# Side-chain replacements in a minibinder against a Gilliamella DNA alkylation repair protein

The starting design is a 77-residue minibinder that lays its β-strands across a mostly helical surface of its target, a DNA alkylation repair protein from Gilliamella.

Target sequence, possibly one domain of the protein: MREKIRKELEIIAEENYRIFAAKLIPNIDNFLGVRLPKLRKIAKKIVQLDYEYYLAMDNHLYFEEVMLQGMIIGEIKLPWTERSRYVKQFISKIDNWSVC

Starting binder: DFESELEVPENIEEALIAVKLLGEKDGVVTLFVFVLLKDKNGEVPDAMQFARVKKEELPEFIKKLEEMYGGEAQLPH

Here is the predicted structure of the unmutated complex.
């Protein structure tokens, strides 16, 4: 599942958007250039397929894969208390990935 | 320009706000903002945006986010 999602991200990425982001964010190596509306569509597909599997993964290559996790958390139909647990895990992933 | 998905729903009960500093160039900071909202209807919408803010205006920008959503921002170091 993840490799199919990663391949789709690579296909829909826009080089001009990646170059734009690279000019504004020094040392951004992990940004593909996928626009948020396209990420949201993929997140909705993952919610319908197997969001627990996708959220459990720890080895991200791209920033868009981390953004997908946040979008999935917002799209799932779970009570706030259960979602807040996923959000805490997600924030930890952002901190680990972004700590420079 | 970066895209934004943000819209402020009415009836927000609680918010989790995560802000990550992505970089700084020419006195302008680029941020990633993620907000997860709990509204009074039990729905939990989320919002994401990139933001570009002058470095000196960053504290005010964070304060406005906290006021807008009624939450406390989580800022990684």
């Amino acid at each position: 599942m993840r490799e199919k999602i990663r391949k789709e991200l690579e296909i829909i990425a826009e080089e001009n958007y990646r170059i734009f982001a690279a000019k504004l964010i020094p040392n951004i190596d992990n940004f593909l250039g996928v626009r948020l509306p396209k990420l949201r569509k993929i997140a909705k597909k993952i919610v319908q397929l197997d969001y627990e599997y996708y959220l459990a993964m720890d080895n991200h290559l791209y920033f868009e894969e981390v953004m997908l996790q946040g979008m999935i958390i917002g799209e799932i139909k779970l009570p706030w208390t259960e979602r807040s647990r996923y959000v805490k895990q997600f924030i930890s992933k952002i901190d680990n990935w972004s700590v420079c | 320009d970066f895209e934004s998905e943000l819209e402020v729903p009415e009836n927000i009960e609680e918010a989790l706000i995560a802000v990550k500093l992505l970089g700084e160039k020419d006195g302008v900071v680029t941020l990633f903002v993620f907000v997860l909202l709990k509204d009074k209807n039990g729905e939990v919408p989320d919002a994401m945006q990139f933001a570009r803010v002058k470095k000196e205006e960053l504290p005010e920008f964070i304060k406005k986010l906290e006021e807008m959503y009624g939450g406390e921002a989580q800022l990684p170091h």

The binder's strands supply a hydrophobic core: Leu16, Phe34 and Leu36 cover the region around target Trp80, Val87 and Phe90, while Phe32, Met48 and Phe50 gather around target Met67. In the binder's N-terminal loop, Phe2 rests against target Tyr17, Phe20, Ala21 and Leu24, and Glu3 and Glu5 form salt bridges with target Arg35 and Arg40, respectively.

All structures and binding effects here are computed, not measured. Each mutant is compared with its parent, the best design up to that point.

## Glu5Asp

The predicted affinity with Glu5Asp roughly equals that of the parent, which stays in place. Binder Glu5 touches target Leu36 and pairs with target Arg40. Aspartate keeps the charge but is one methylene shorter and makes no lasting contact, which suggests that these interactions contribute little.

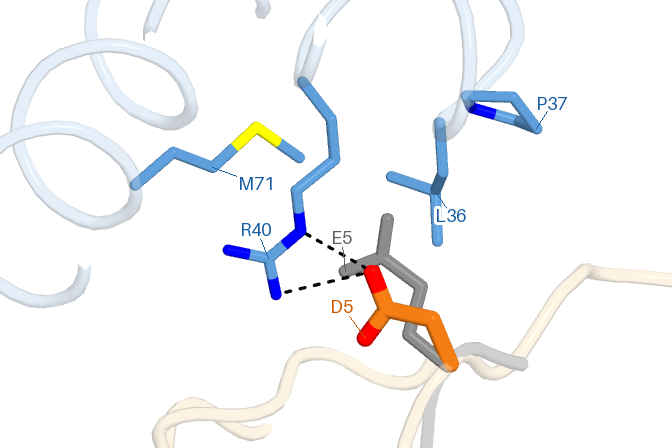
Glu5Asp, with the old side chain in gray, the new one in orange, and target Leu36, Pro37, Arg40 and Met71 in blue. Only one of the repeated predictions is pictured each time, with dashes for its possible hydrogen bonds; some don't hold up in repeat predictions, and the text doesn't count them.

## Glu5Asp and Val44Ser

The expectation is that Glu5Asp with Val44Ser leaves binding about unchanged, so neither is kept. This time binder Asp5 does reach target Arg40. At binder loop position 44, serine retains valine's contact with target Trp80 and its backbone hydrogen bond to target Arg83, but exchanges packing against that arginine for another hydrogen bond. The trade appears to be even.

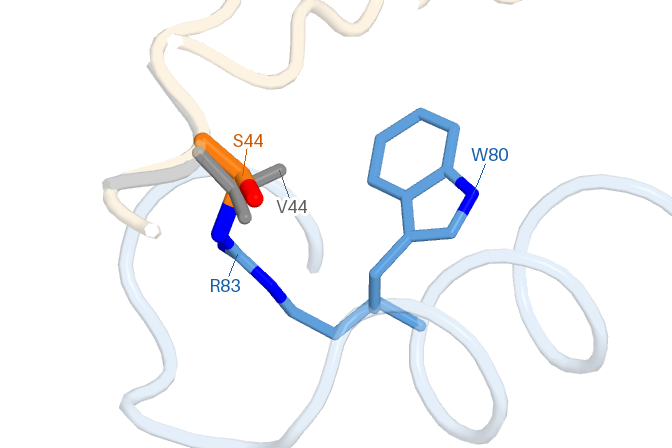
Val44Ser beside target Trp80 and Arg83.

## Leu16Phe and Asp46Gln

The mutant with Leu16Phe and Asp46Gln shows improved predicted binding and becomes the parent. On the binder's first strand, Phe16 meets the same target residues as leucine did, Trp80, Ser84 and Val87, with a broader, aromatic surface. On the third strand, Asp46 forms a salt bridge with target Arg40 but lies near the like charge of target Glu75. Neutral glutamine hydrogen-bonds to that arginine and presumably escapes the repulsion.

Elsewhere, binder Phe32 gains target Phe90, binder His77 gains a backbone hydrogen bond to target Asp95, and binder Leu36 loses target Val87. Either replacement, or both, could account for the improvement.

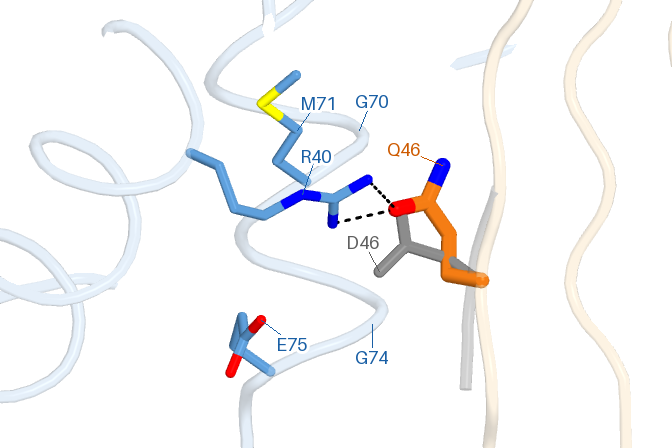
Asp46Gln among target Arg40, Gly74 and Glu75.

## Leu36Asn and Glu43Gln

Leu36Asn with Glu43Gln is worth a look because it is predicted to impair binding; the parent stands. On the binder's second strand, Leu36 touches target Trp80, whereas asparagine touches target Val87. The contacts just gained by binder Phe32 and His77 disappear. Binder loop position 43 has no stable partner before or after, so a small amide poorly suited to position 36 is the likelier cause, though the two effects are not separated.

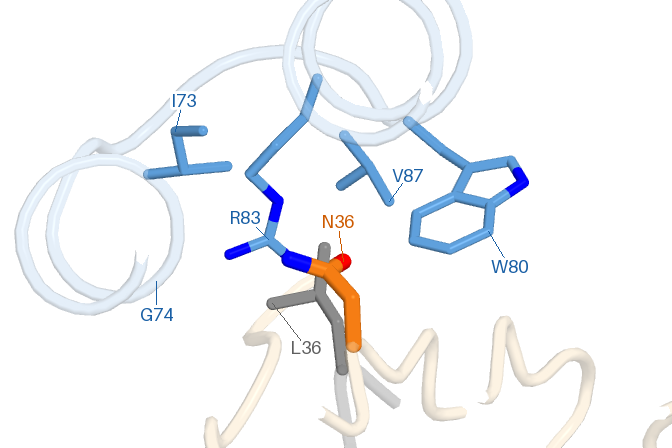
Leu36Asn near target Ile73, Trp80, Arg83 and Val87.

## Leu37Asn

According to the prediction, the Leu37Asn mutant binds worse than the parent, and it is dropped. Either side chain at this second-strand position only grazes target Trp80. Binder Lys20 gains a hydrogen bond to the backbone of target Ile94, but the links to target Phe90 and Asp95 from binder Phe32 and His77 are lost. The effect may be indirect, since asparagine favors a strand less than leucine does.

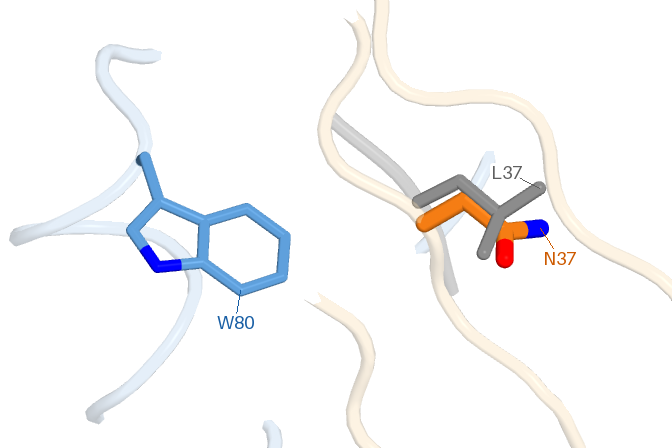
Leu37Asn with target Trp80.

## Leu37Phe and Pro76Leu

The computed affinity with Leu37Phe and Pro76Leu exceeds that of the parent, and both are carried forward. Binder Phe37 still only brushes target Trp80. On the fourth strand, Leu76 keeps proline's contacts with target Ile94 and Asp95 and adds Ile91. Binder Lys20 gains hydrogen bonds to the target backbone at Ile94 and Trp97, although binder His77 loses its bond to target Asp95.

Leucine offers more hydrophobic reach and restores the backbone NH that proline lacks. That may help this strand settle, but a contribution from Phe37 cannot be excluded.

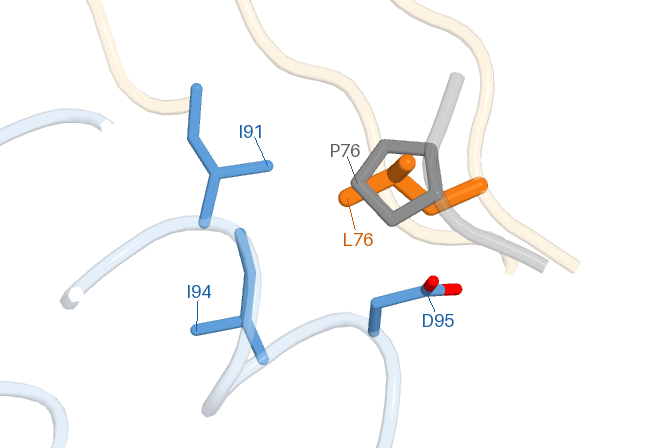
Pro76Leu beside target Ile91, Ile94 and Asp95.

## Phe32Tyr and Phe50Ile

Phe32Tyr and Phe50Ile together are expected to weaken binding and are not kept. From the binder's second strand, Phe32 touches target Met67, Phe90, Ile94 and Trp97; tyrosine holds only the first two. On the third strand, isoleucine at 50 touches target Phe63 instead of Met67. Burying a hydroxyl in this nonpolar patch may be costly, as may removing a neighboring ring.

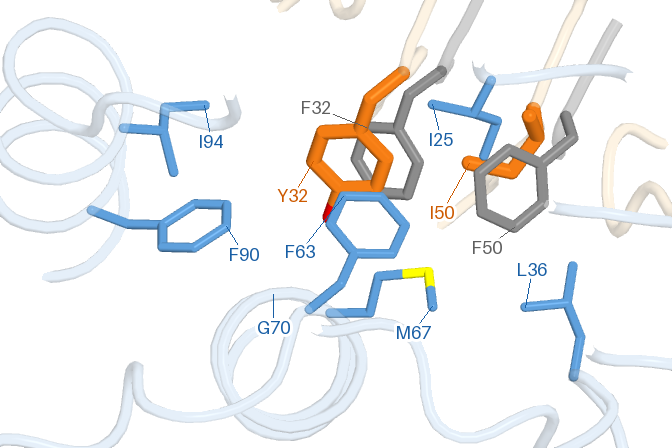
Phe32Tyr and Phe50Ile among target Phe63, Met67, Phe90 and Ile94.

## Glu14Arg and Phe16Met

The mutant with Glu14Arg and Phe16Met shows greatly reduced binding in the model and is discarded. On the binder's first strand, Arg14 still lies against target Trp80 but lacks glutamate's hydrogen bond to it. Met16 keeps the ring's partners and adds target Arg83. However, the whole binder shifts, and its Phe2 loses target Tyr17, Phe20 and Leu24. Disturbing that distant anchor may outweigh any local gain.

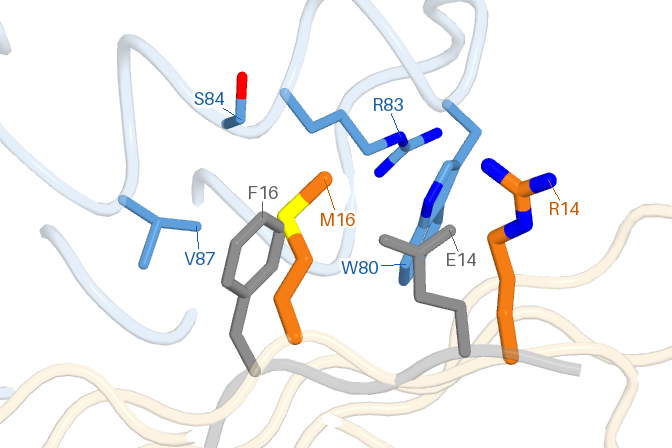
Glu14Arg and Phe16Met near target Trp80, Arg83, Ser84 and Val87.

## Asp1Asn and Phe16Gln

Asp1Asn with Phe16Gln deserves attention because it impairs modelled binding; neither is retained. The binder's first residue only skims the target in either form. At position 16, glutamine keeps target Trp80 and Val87 but loses Ser84, and binder Phe32 also loses target Ile94. A flexible amide probably covers this helix less well than a ring, although removing the charge at position 1 could matter too.

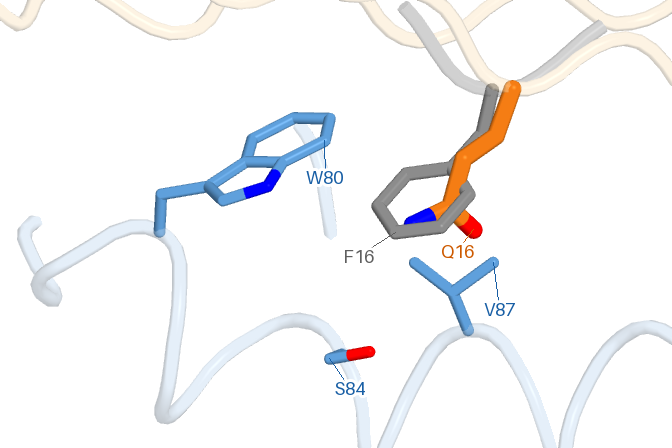
Phe16Gln with target Trp80, Ser84 and Val87.

## Glu3Asp

According to the prediction, the Glu3Asp mutant binds about as well as the parent, which remains in place. Both acids form a salt bridge with target Arg35. Aspartate gives up target Pro37 but touches target Leu36 and hydrogen-bonds to its backbone, apparently a fair exchange in this parent.

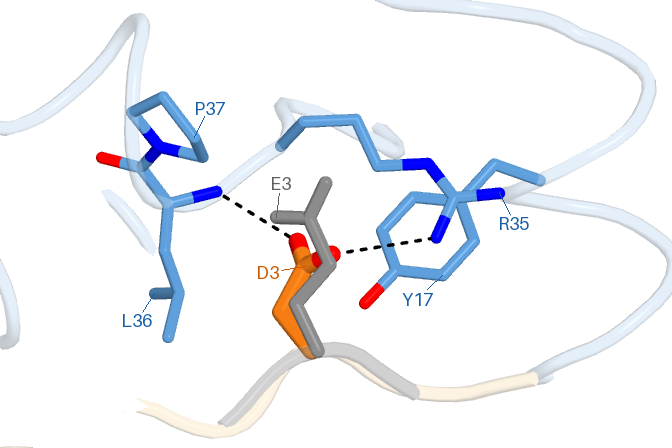
Glu3Asp beside target Tyr17, Arg35, Leu36 and Pro37.

## Phe16Met and Gly23Ser

The predicted affinity with Phe16Met and Gly23Ser trails that of the parent, so both are dropped. Binder position 23, on the first strand, merely brushes the target, at Pro26 before and Asn27 after. Met16 gains target Arg83 but loses Val87. Again the binder shifts, and its Phe2 loses target Tyr17, Phe20 and Ala21. Both shifted mutants share methionine at 16, which implicates it without isolating it.

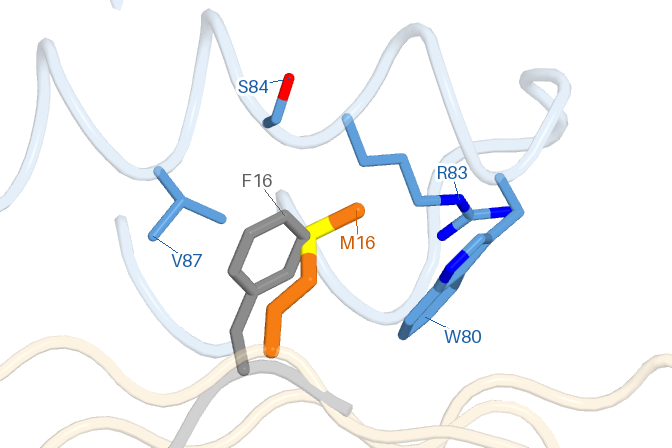
Phe16Met near target Trp80, Arg83, Ser84 and Val87.

## Leu36His

Leu36His is expected to strengthen binding, and this mutant becomes the parent. Binder Leu36 touches target Ile73, Trp80 and Arg83, whereas histidine sits against Arg83 and Val87. Its neighbors adjust: binder Phe16 gains target Lys88, binder Phe34 trades target Gly70 for Val87, and binder Gln46 hydrogen-bonds to the backbone of target Gly70. A flat, partly polar ring may suit a site between a charged and a nonpolar residue.

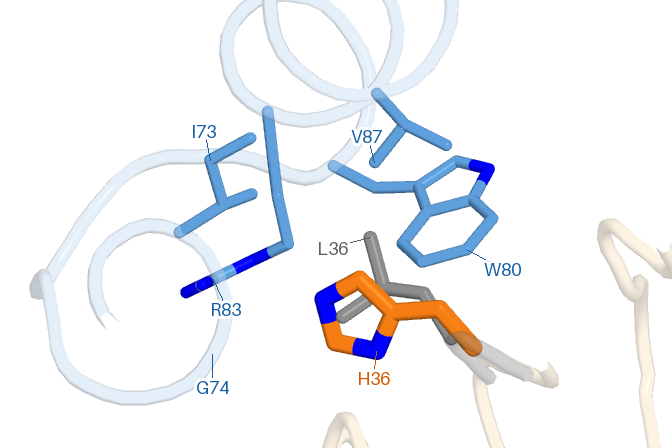
Leu36His among target Ile73, Trp80, Arg83 and Val87.

## His36Val

The His36Val mutant shows sharply reduced predicted binding, so histidine stays. Valine keeps target Val87 but exchanges Arg83 for Trp80. Farther away, binder Lys20 stops packing against target Ile94 and Trp97, and binder Asp1 loses a backbone hydrogen bond to target Arg35. Taken with leucine and asparagine, this suggests that size and shape matter more here than hydrophobicity or polarity alone.

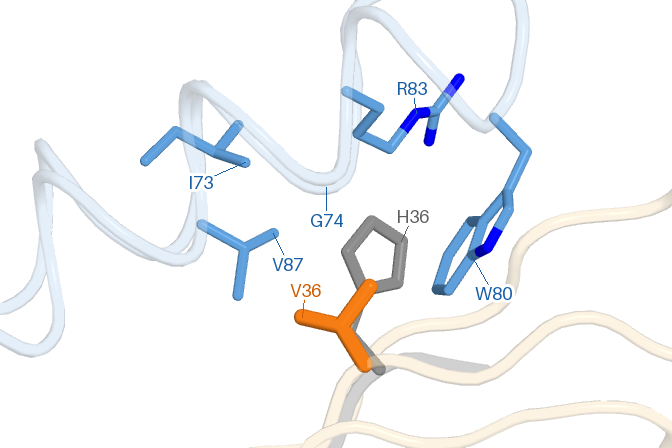
His36Val among target Ile73, Trp80, Arg83 and Val87.

## Glu3Asp and His36Val

Glu3Asp with His36Val merits a look because it severely impairs computed binding; the parent is unchanged. Binder Val36 again lacks the contact with target Arg83. Binder Asp3 keeps the salt bridge to target Arg35 and gains target Leu36, but loses target Pro37 and a hydrogen bond that Glu3 now makes to target Tyr17. Valine alone already causes a large loss, so aspartate's share cannot be read from this pair.

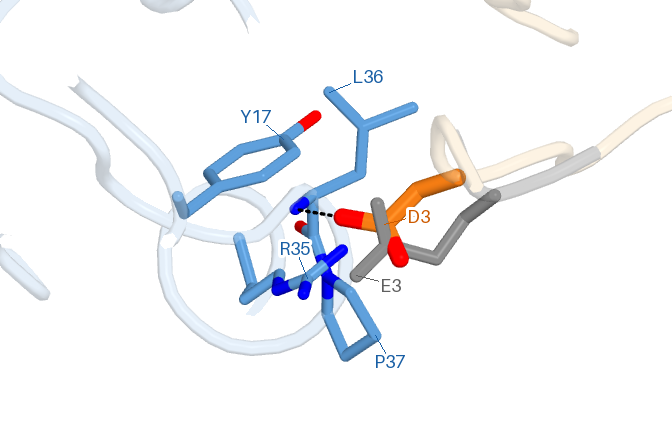
Glu3Asp in the double mutant, with target Tyr17, Arg35, Leu36 and Pro37.

## Glu3Asp in the His36 parent

According to the prediction, the mutant with Glu3Asp alone binds far worse than this parent, and it is not kept. Aspartate makes the same contacts with target Arg35 and Leu36 as when it was tolerated. What differs is the glutamate it displaces, which now also hydrogen-bonds to target Tyr17. Losing that bond is a plausible cause, though it may not explain so large a drop. A neutral result in one parent need not transfer to another.

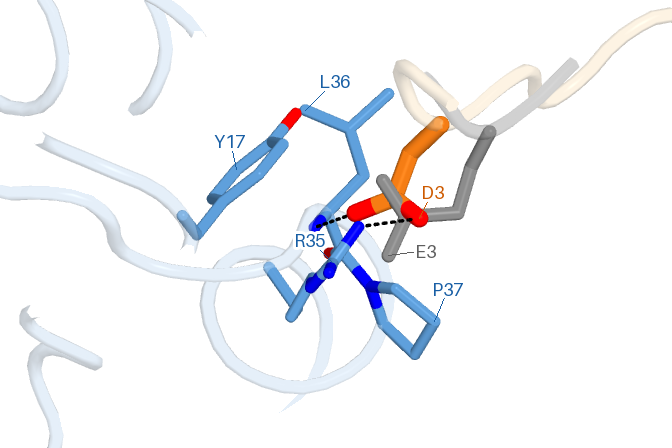
Glu3Asp with target Tyr17, Arg35, Leu36 and Pro37.

## His36Val and Lys38Arg

The predicted affinity with His36Val and Lys38Arg falls far short of the parent's, so neither is carried forward. On the binder's second strand, Arg38 keeps lysine's positive charge and its contact with target Trp80. Binder Val36 once more exchanges target Arg83 for Trp80. Binder Glu3 gains target Leu36, but binder Asp1, Lys20 and Phe34 lose contacts with target Arg35, Trp97 and Val87, respectively. Since valine alone is also very costly, it probably drives the loss, and arginine does not rescue it.

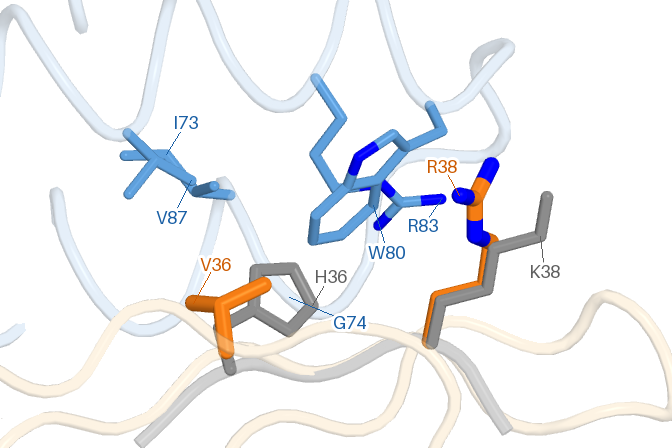
His36Val and Lys38Arg near target Ile73, Trp80, Arg83 and Val87.

## The resulting design

The best design carries Leu16Phe, Leu36His, Leu37Phe, Asp46Gln and Pro76Leu. It is predicted to bind far better than the starting design, and its interface is modelled with confidence.

Final binder: DFESELEVPENIEEAFIAVKLLGEKDGVVTLFVFVHFKDKNGEVPQAMQFARVKKEELPEFIKKLEEMYGGEAQLLH

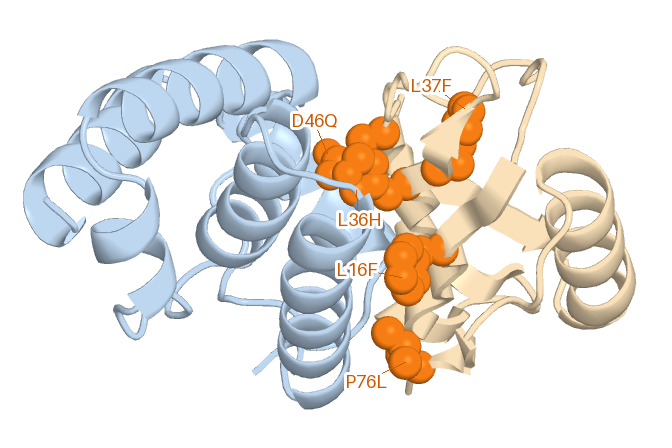
The whole final complex, with the target in pale blue, the binder in pale orange and side chains that differ from the start as orange spheres.

## What this target wants from a binder

The predictions favor a largely aromatic, hydrophobic face on the binder's strands. Phe16 and Phe34 cover the target helix running from Trp80 to Phe90, while Phe32, Met48 and Phe50 surround target Met67. Histidine is the best residue tried at binder position 36, against target Arg83 and Val87. Leu76 near target Ile91 and neutral Gln46 near target Arg40 and Glu75 are also favored, although each arrived with a partner, Phe37 and Phe16 respectively.

At the edges, the models favor an aromatic anchor at binder position 2 and a glutamate at 3 long enough to reach both target Arg35 and Tyr17. Binder Glu14 and Lys20 supply hydrogen bonds to target Trp80 and the target backbone around Ile94. Binder positions 5 and 44 tolerate the replacements tried.

The predictions argue against valine at binder position 36, asparagine at 37, and shortening Glu3 once His36 is present. Less directly, because the evidence comes from paired replacements, they also disfavor asparagine at 36, arginine at 14, tyrosine at 32, and giving up the rings at 16 and 50.